# A helical minibinder against a bacterial DUF4412 protein

A phenylalanine on a loop, with methionines nearby in the sequence, was the most distinctive residue of the site studied here. The target was a bacterial DUF4412 domain-containing protein, possibly a single domain of it, and the binder was a 78-residue minibinder. All structures and binding effects described here were inferred by computation, and none was observed experimentally.

Target sequence: MRIKKDICSIAMLTGMVLMAPQAAVADVTAVYKMTSANGNGTQTILYADKQHVRMDLTNGVNKKTSMLKLGDKVYAITGKTVQDMSQLSKMMAALGKVNKGQHKTQAPIKYQAPIKYKDTGKTETIAGITGKVYRFVENGKSHEVVLGQNKDLQDAVLGVVEITKAATGMMSFDSMNRIQKNASIKSLALLRLDDRVRLKSMNTRPIPASAFKLPAKPQQMGGVGKLLKGILGR

Starting binder: NDILEFLDFLRAFLKIFVDDKEYKELKKFFDEVKEKIKKSPPKDQIEVLEEFYKELFRKARDNGALLSLFSYVYIYIN

Predicted structure:
Amino acid sequence: MRIKKDICSIAMLTGMVLMAPQAAVADVTAVYKMTSANGNGTQTILYADKQHVRMDLTNGVNKKTSMLKLGDKVYAITGKTVQDMSQLSKMMAALGKVNKGQHKTQAPIKYQAPIKYKDTGKTETIAGITGKVYRFVENGKSHEVVLGQNKDLQDAVLGVVEITKAATGMMSFDSMNRIQKNASIKSLALLRLDDRVRLKSMNTRPIPASAFKLPAKPQQMGGVGKLLKGILGR
Amino acid sequence: NDILEFLDFLRAFLKIFVDDKEYKELKKFFDEVKEKIKKSPPKDQIEVLEEFYKELFRKARDNGALLSLFSYVYIYIN
Repeated sequence: MRIKKDICSIAMLTGMVLMAPQAAVADVTAVYKMTSANGNGTQTILYADKQHVRMDLTNGVNKKTSMLKLGDKVYAITGKTVQDMSQLSKMMAALGKVNKGQHKTQAPIKYQAPIKYKDTGKTETIAGITGKVYRFVENGKSHEVVLGQNKDLQDAVLGVVEITKAATGMMSFDSMNRIQKNASIKSLALLRLDDRVRLKSMNTRPIPASAFKLPAKPQQMGGVGKLLKGILGR
Repeated sequence: NDILEFLDFLRAFLKIFVDDKEYKELKKFFDEVKEKIKKSPPKDQIEVLEEFYKELFRKARDNGALLSLFSYVYIYIN
């Protein structure tokens, strides 16, 4: 009886509410350490589901910037200021629509071969997750990346990718999406990139709902609304 | 030009995620792209912008933790 799900029912039969567990979406908290010439930073990903993703960025000077995805909207949070970043996505969608209307029978997207990841045959365990070590070359530089099978971590990382695409308007460029999608690594999670990015920890403990609340009313970014009106009003 | 104004806005947004040294490189890159946009016919400017995004994520992978985070996560996971 109590093992059955889905019935948001008033449990008239037992007097004890059958709180059928909602199909639990595993919350994910992932922490990455970032290294640059000017010191270290930390990225914390808080993932509840595709509609509730938070990314907190800090650096050695205690500046904290957060990105929050709520549904299709993305916000940038700095202190008490909340800025609606979805306007960039709208502007790029409008520009992409005009371009597609003019070029729908045009030449194929510019050639850019997917990055070829070469399996080195080595493994590495990072934050309790074992991954394979791959090498690749881009712009004449050799790089090393460690990728591992972990569905929860993959979900969290893809949440951040969606934040970035929405905040920058990249979703309006199908060629960028197709070029950046590499089927051979699609199910893998990033554990390390060179000496610059490393997973420090991951857990699936419940995240408080307050982590996905805005600290203030969102504001539009100053020139974006005006620019968007100029593009659309033409 | 609407694309030039968009690039200024995007650069200002990305500035909050990088240090001063990374920002110098970022600003130089944006200035180069803006010059290319100015010299391009309007019909080609969207393609220039598309190549800008590809290069932005490559540079983010090579430069600075915060900008690299946005680009490397996107490039390597998808």

In the starting model, binder helix 3 lay against that phenylalanine, target F173. Helix 1 met the target surface around L88 and M92, and helix 4 ran past target V161 and T164. A script chose the swaps, and each mutant was built from and compared with the parent, the best design at that point.

## Helices 3 and 4

The first mutant combined K54R and N78M. Binder K54 had rested against target M176, while the terminal N78 had only grazed target Q180 and N182. The mutant ranked better and became the parent. R54 now met target Q112, and M78 lay against target I115, their backbones hydrogen-bonded. Binder Y76 also gained a backbone bond to target Q180. A better-seated C-terminus may have helped, although the swaps were not separated.

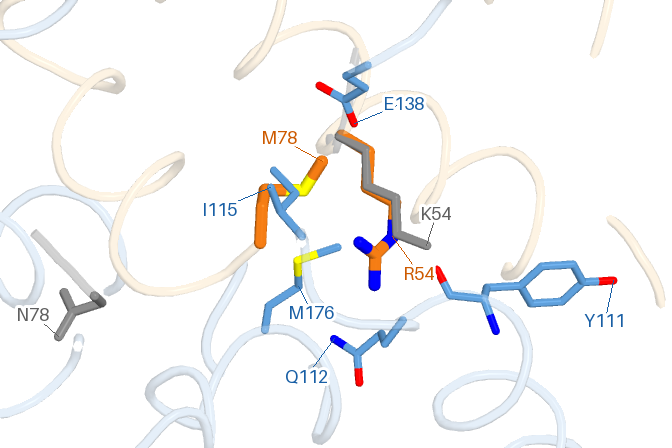
N78M and K54R near target Q112, I115 and M176, with old side chains gray, new ones orange and target residues blue. Each close-up shows one of several predicted models, with close polar atoms joined by dashes; the discussion ignores those that don't recur across predictions.

L69N and Y72Q both altered helix 4. The backbone of L69 had bonded to target T164, and Y72 had sat among target Y32, V157, V160 and L190 while hydrogen-bonding to Q43. This pair ranked worse. N69 touched target M55, and Q72 retained only target Q43 and V157. Glutamine could supply the hydrogen bond, but probably not the ring's broad nonpolar surface.

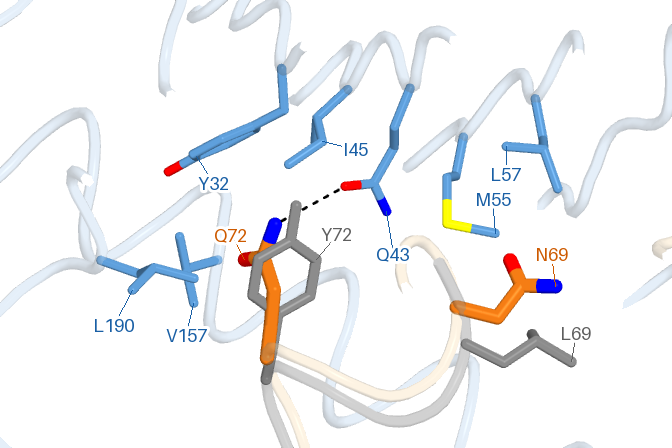
Y72Q and L69N with target Y32, Q43, M55 and V157.

A65V changed a loop residue that had brushed target S36, and the accompanying F70D replaced a ring lying on target T164, T168 and M170. By the model, binding became far less likely, and the binder could not be placed reliably. Burying a carboxylate was a plausible cost, though valine may also have disturbed the loop.

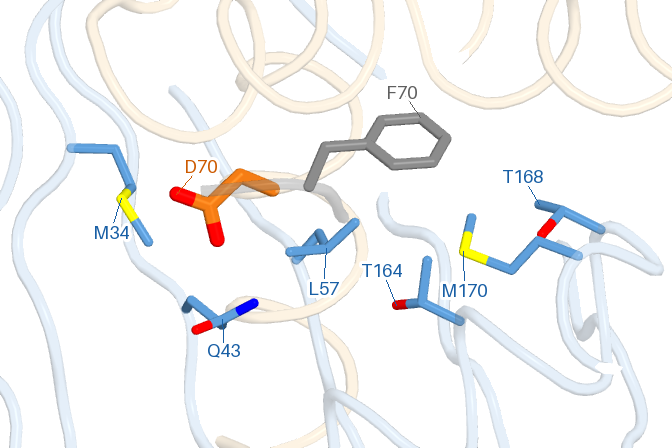
F70D, laid onto the parent's pose, with target T164, T168 and M170.

## Helix 1 and the contacts around F173

D2W came with S68N. D2 had scarcely reached target L95, whereas S68 had touched target L57 and bonded through its backbone to Q43. The mutant ranked worse. W2 spread over target L95, L227 and I231, and N68 met target M34 while keeping the backbone bond. However, binder I3 lost target L95, F70 lost target M170, and Y76 lost its bond to target Q180, which may have outweighed the gains.

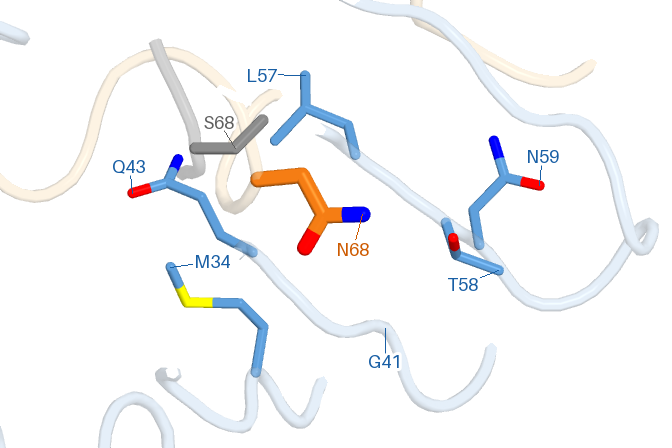
S68N with target M34, Q43 and L57.

F13L was tested alone, at a helix 1 position surrounded by target M67, M85, L88 and A167. It ranked far worse, with no dependable binding arrangement. Since leucine is also hydrophobic, this pocket apparently needed the size or flat shape of the ring.

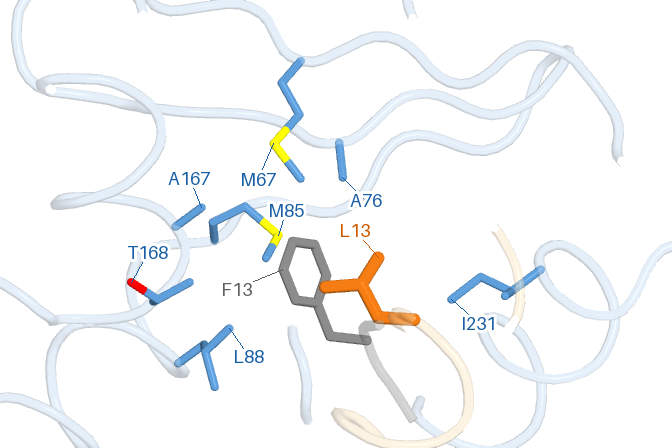
F13L with target M67, M85, L88 and A167.

In the E50D and V73P mutant, the original glutamate had lain against target F173 and the valine against target V161 and T164. The ranking fell far below the parent's, and the binder's position became uncertain. Proline lacks the amide hydrogen that a helix uses and may have distorted helix 4, but the shorter acid could also have contributed.

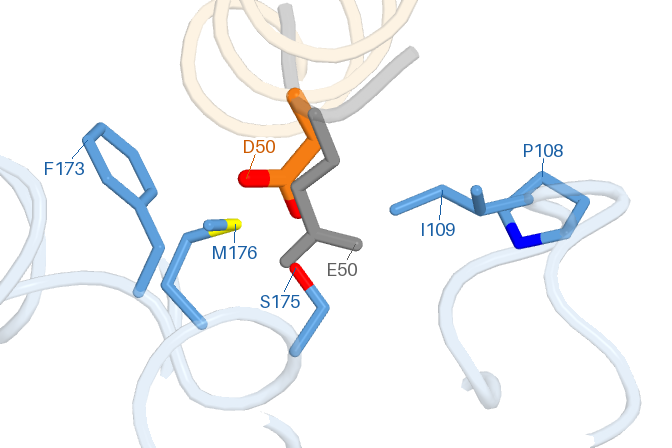
E50D with target F173, S175 and M176.

F13D returned to the ring enclosed by target M67, M85, L88 and A167. This mutant was far less likely to bind, by the model, which found no convincing placement. Aspartate presumably left the pocket underfilled, as leucine had, and added a charge to nonpolar surroundings.

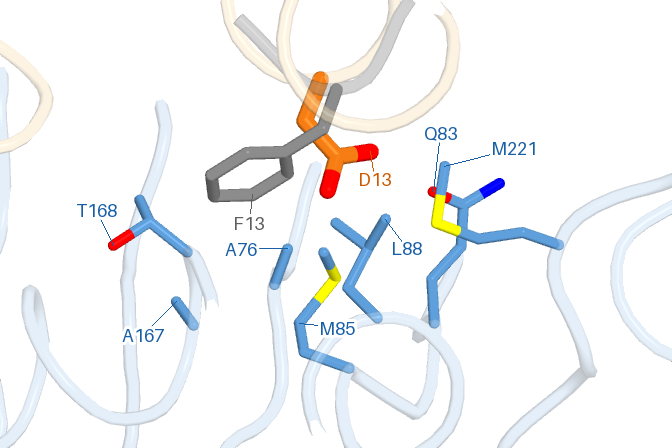
F13D, laid onto the parent's pose, with target M85, L88 and A167.

K43T and E50K changed two residues of helix 3, the first marginally touching target H103 and the second resting on target F173. Together they ranked worse. T43 met target Q102 and H103, K50 contacted target M176 instead of F173, and binder R54 lost target Q112. Giving up the F173 contact was one possible cause.

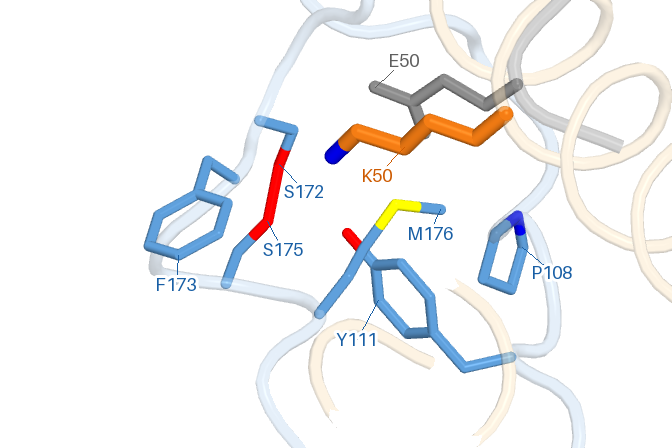
E50K with target F173, S175 and M176.

## The rim and the aromatic contacts

E5H and E47Q each removed an acid from the periphery, where E5 had skimmed target M91 and E47 had no lasting target partner. The model judged this mutant more likely to bind, and both swaps were kept. H5 made no persistent contact, but Q47 reached target I109. Binder R58 took over from R54 at target Q112, and I75 met target L193. These small gains or the reduced negative charge may have been responsible.

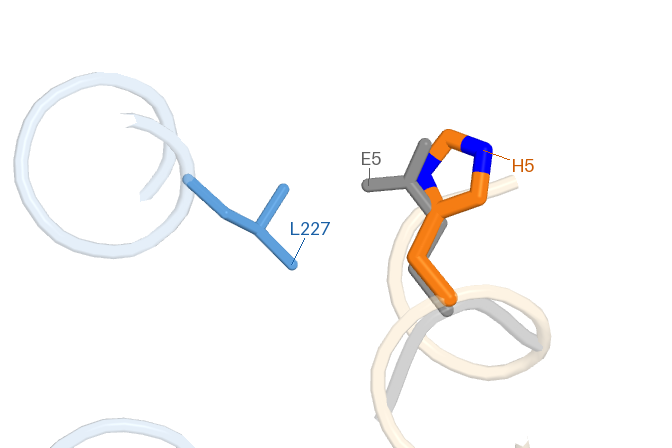
E5H with target L227.

Y72P was paired with V73L. Y72 had hydrogen-bonded to target Q43 amid Y32, M34, I45, V157, V160 and L190, and V73 had touched target V161, T164 and M170. The result ranked far worse. P72 kept only target Y32 and Q43, without the hydrogen bond, while L73 met target V160, V161 and T164. Binder R58 also lost its salt bridge to target E138. An emptied pocket and a strained helix seemed the likeliest explanation.

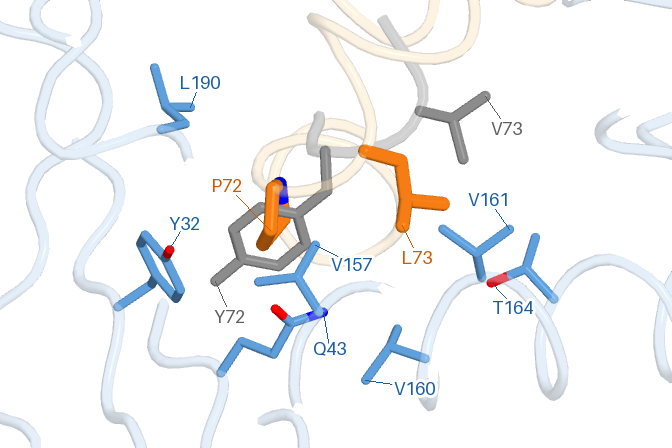
Y72P and V73L with target Y32, Q43, V160, V161 and T164.

F6Y and F9K altered two rings on helix 1. F6 had covered target L88, M91, M92 and L95, and F9 had touched target L88, M91, V224 and L227. This mutant ranked better and replaced the parent. Y6 preserved the ring's contacts and hydrogen-bonded to the backbone of target T168, a bond that binder Y53 lost. K9 lay against target M91 and M221, and binder I16 gained contact with target T65. Tyrosine plausibly suited a nonpolar patch with a polar edge, while lysine's long stem could still meet methionines.

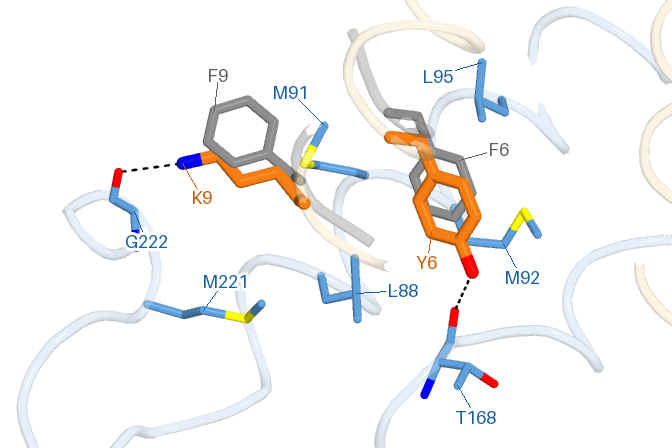
F9K and F6Y with target L88, M91, M92, T168 and M221.

I46M was a single swap at a helix 3 residue touching target N99 and F173. Binding became more likely, by the model, and the swap was carried forward. M46 held both contacts and extended to target L95, although binder F70 lost target T168. The longer, flexible side chain probably bridged the target's helix and loop better than branched isoleucine.

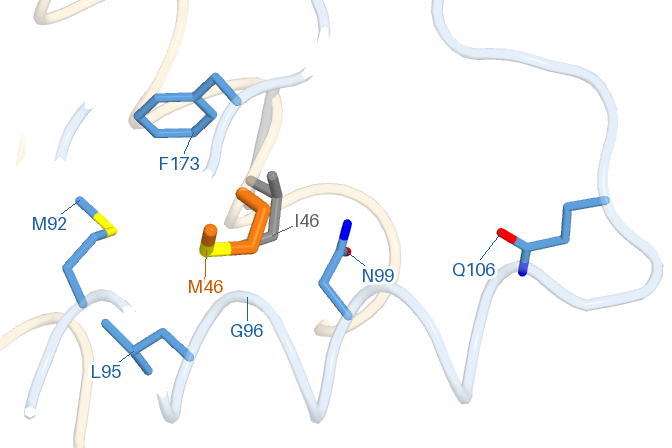
I46M with target L95, N99 and F173.

D2L and Y53Q replaced an acid in faint contact with target M91 and L95 and a ring lying against target M170 and F173. The combination ranked worse. L2 met target M91, A94, L95 and I231. Q53 kept target M170 and bonded to the backbone of M171, but both it and binder E50 lost target F173. The new contacts apparently did not repay the loss around that ring.

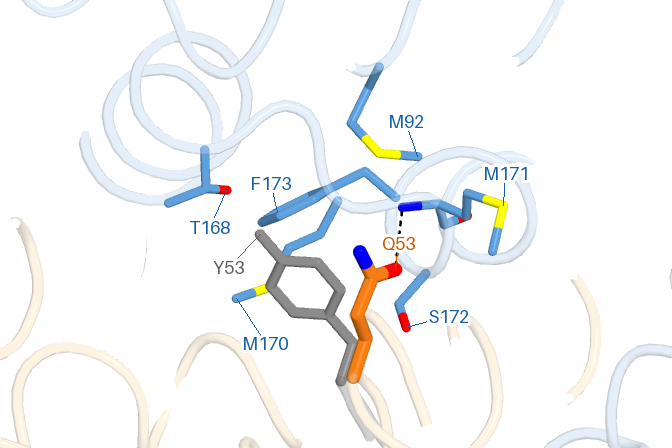
Y53Q with target M170, M171 and F173.

H5L and Y6V followed. H5 had by then settled against target M91, and Y6 had covered target L88, M91, M92 and L95 while bonding to T168. The mutant was less likely to bind, by the model. Both replacements kept the same nonpolar partners, but the T168 bond passed back to binder Y53, and binder F13 lost target L88. Valine may have filled the patch less completely than a ring.

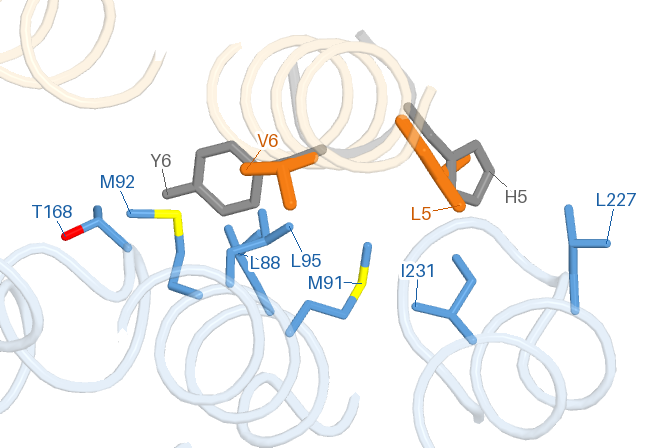
Y6V and H5L with target L88, M91, M92, L95 and T168.

## The C-terminal contacts and the flank of helix 3

I77S and M78N changed an isoleucine resting on target M176 and a methionine whose backbone had paired with target I115. The parent ranked better than this mutant. S77 shifted to target S175 and I179, while N78 still bonded to target I115 and also touched Y117. Binder R61 lost its bond to target H143. Making both residues polar may have weakened their hold on this largely nonpolar surface.

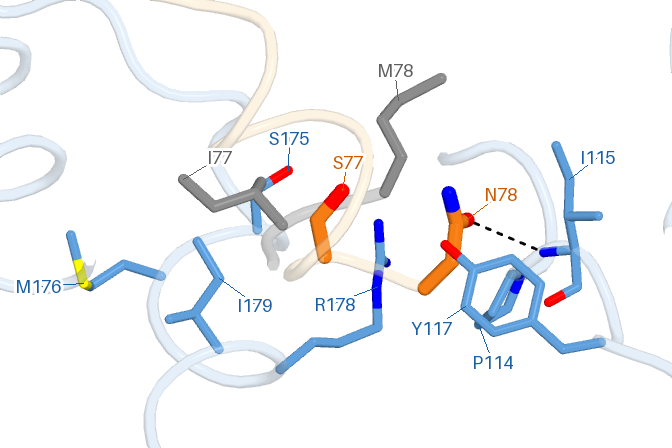
M78N and I77S with target I115, Y117, S175 and I179.

I77S was then made alone, again replacing the side chain next to target M176. It ranked worse. S77 still touched target M176, but binder Y74 lost target I115. Serine probably buried less surface than isoleucine, a cost that could also account for the preceding result.

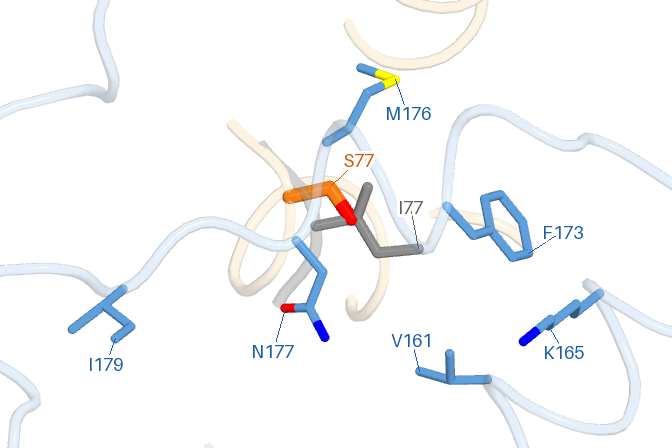
I77S with target M176 and I179.

Y53Q was next joined by V73L, changing the ring against target M170 and F173 and the valine against target V161 and T164. The model made this mutant less likely to bind. L73 added target M171, but Q53 kept only target M170, and binder M46 lost target L95. Both Y53Q mutants thus gave up that position's contact with target F173, suggesting a role for the ring, though neither isolated it.

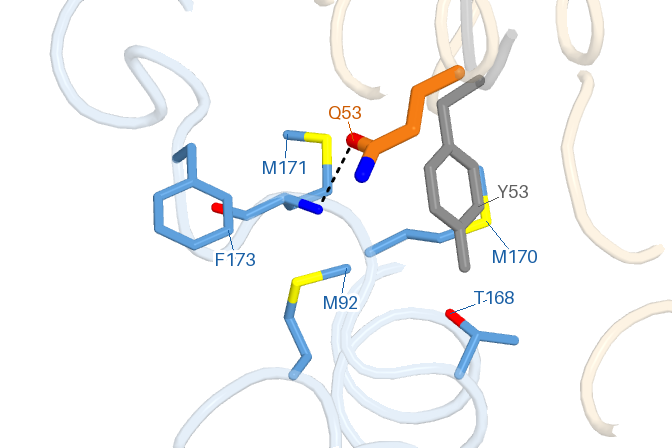
Y53Q with target M170, M171 and F173.

R61E was also combined with V73L. R61 had formed a salt bridge with target E138, hydrogen-bonded to H143 and touched L193, while V73 had met target V161 and T164. This mutant ranked far worse. E61 had only a backbone bond to target R196, and L73 touched only target M171. Binder F57 lost target M170 and M176, and R58 lost close contact with target E138. Repulsion between the glutamates was a likely cause, although V73L was never tested alone.

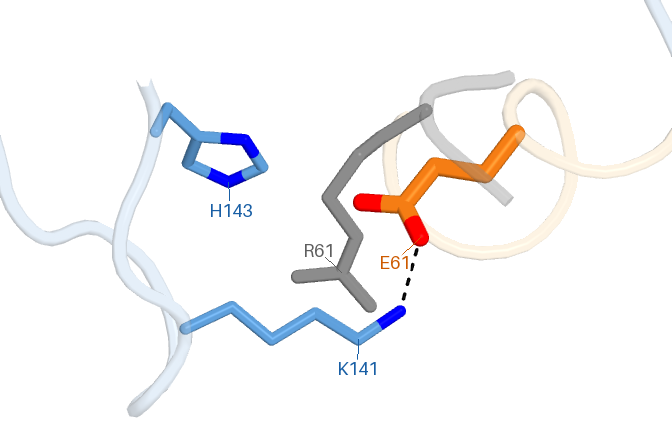
R61E with target K141 and H143.

## What the target wants from a binder

The best design was the I46M mutant, which also carried E5H, F6Y, F9K, E47Q, K54R and N78M. It ranked far better than the starting binder, and its interface was predicted with confidence.

Final binder: NDILHYLDKLRAFLKIFVDDKEYKELKKFFDEVKEKIKKSPPKDQMQVLEEFYRELFRKARDNGALLSLFSYVYIYIM

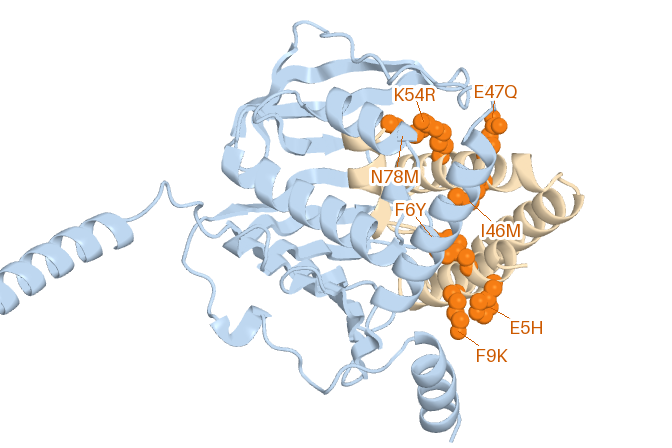
The final complex, with the target pale blue, the binder pale orange and side chains that differ from the start as orange spheres.

The predictions favored large nonpolar side chains against this methionine-rich site. Single swaps gave the clearest evidence: phenylalanine at binder position 13 for the pocket at target M67, M85 and L88, methionine at 46 between target L95 and F173, and isoleucine over serine at 77 beside target M176.

Paired swaps pointed less firmly to tyrosine at binder positions 6 and 72, where it combined nonpolar contact with hydrogen bonds to target T168 and Q43. They also supported rings at 53 and 70 around target M170, valine at 73, glutamate at 50 beside target F173, and arginine at 61 facing target E138.

The predictions argued against shrinking these rings, placing acids in nonpolar pockets or opposite target E138, and putting proline into helix 4. Extra hydrophobic contact at binder position 2 gave no net benefit in either pairing, so the predictions favored keeping the central pockets filled over extending the rim.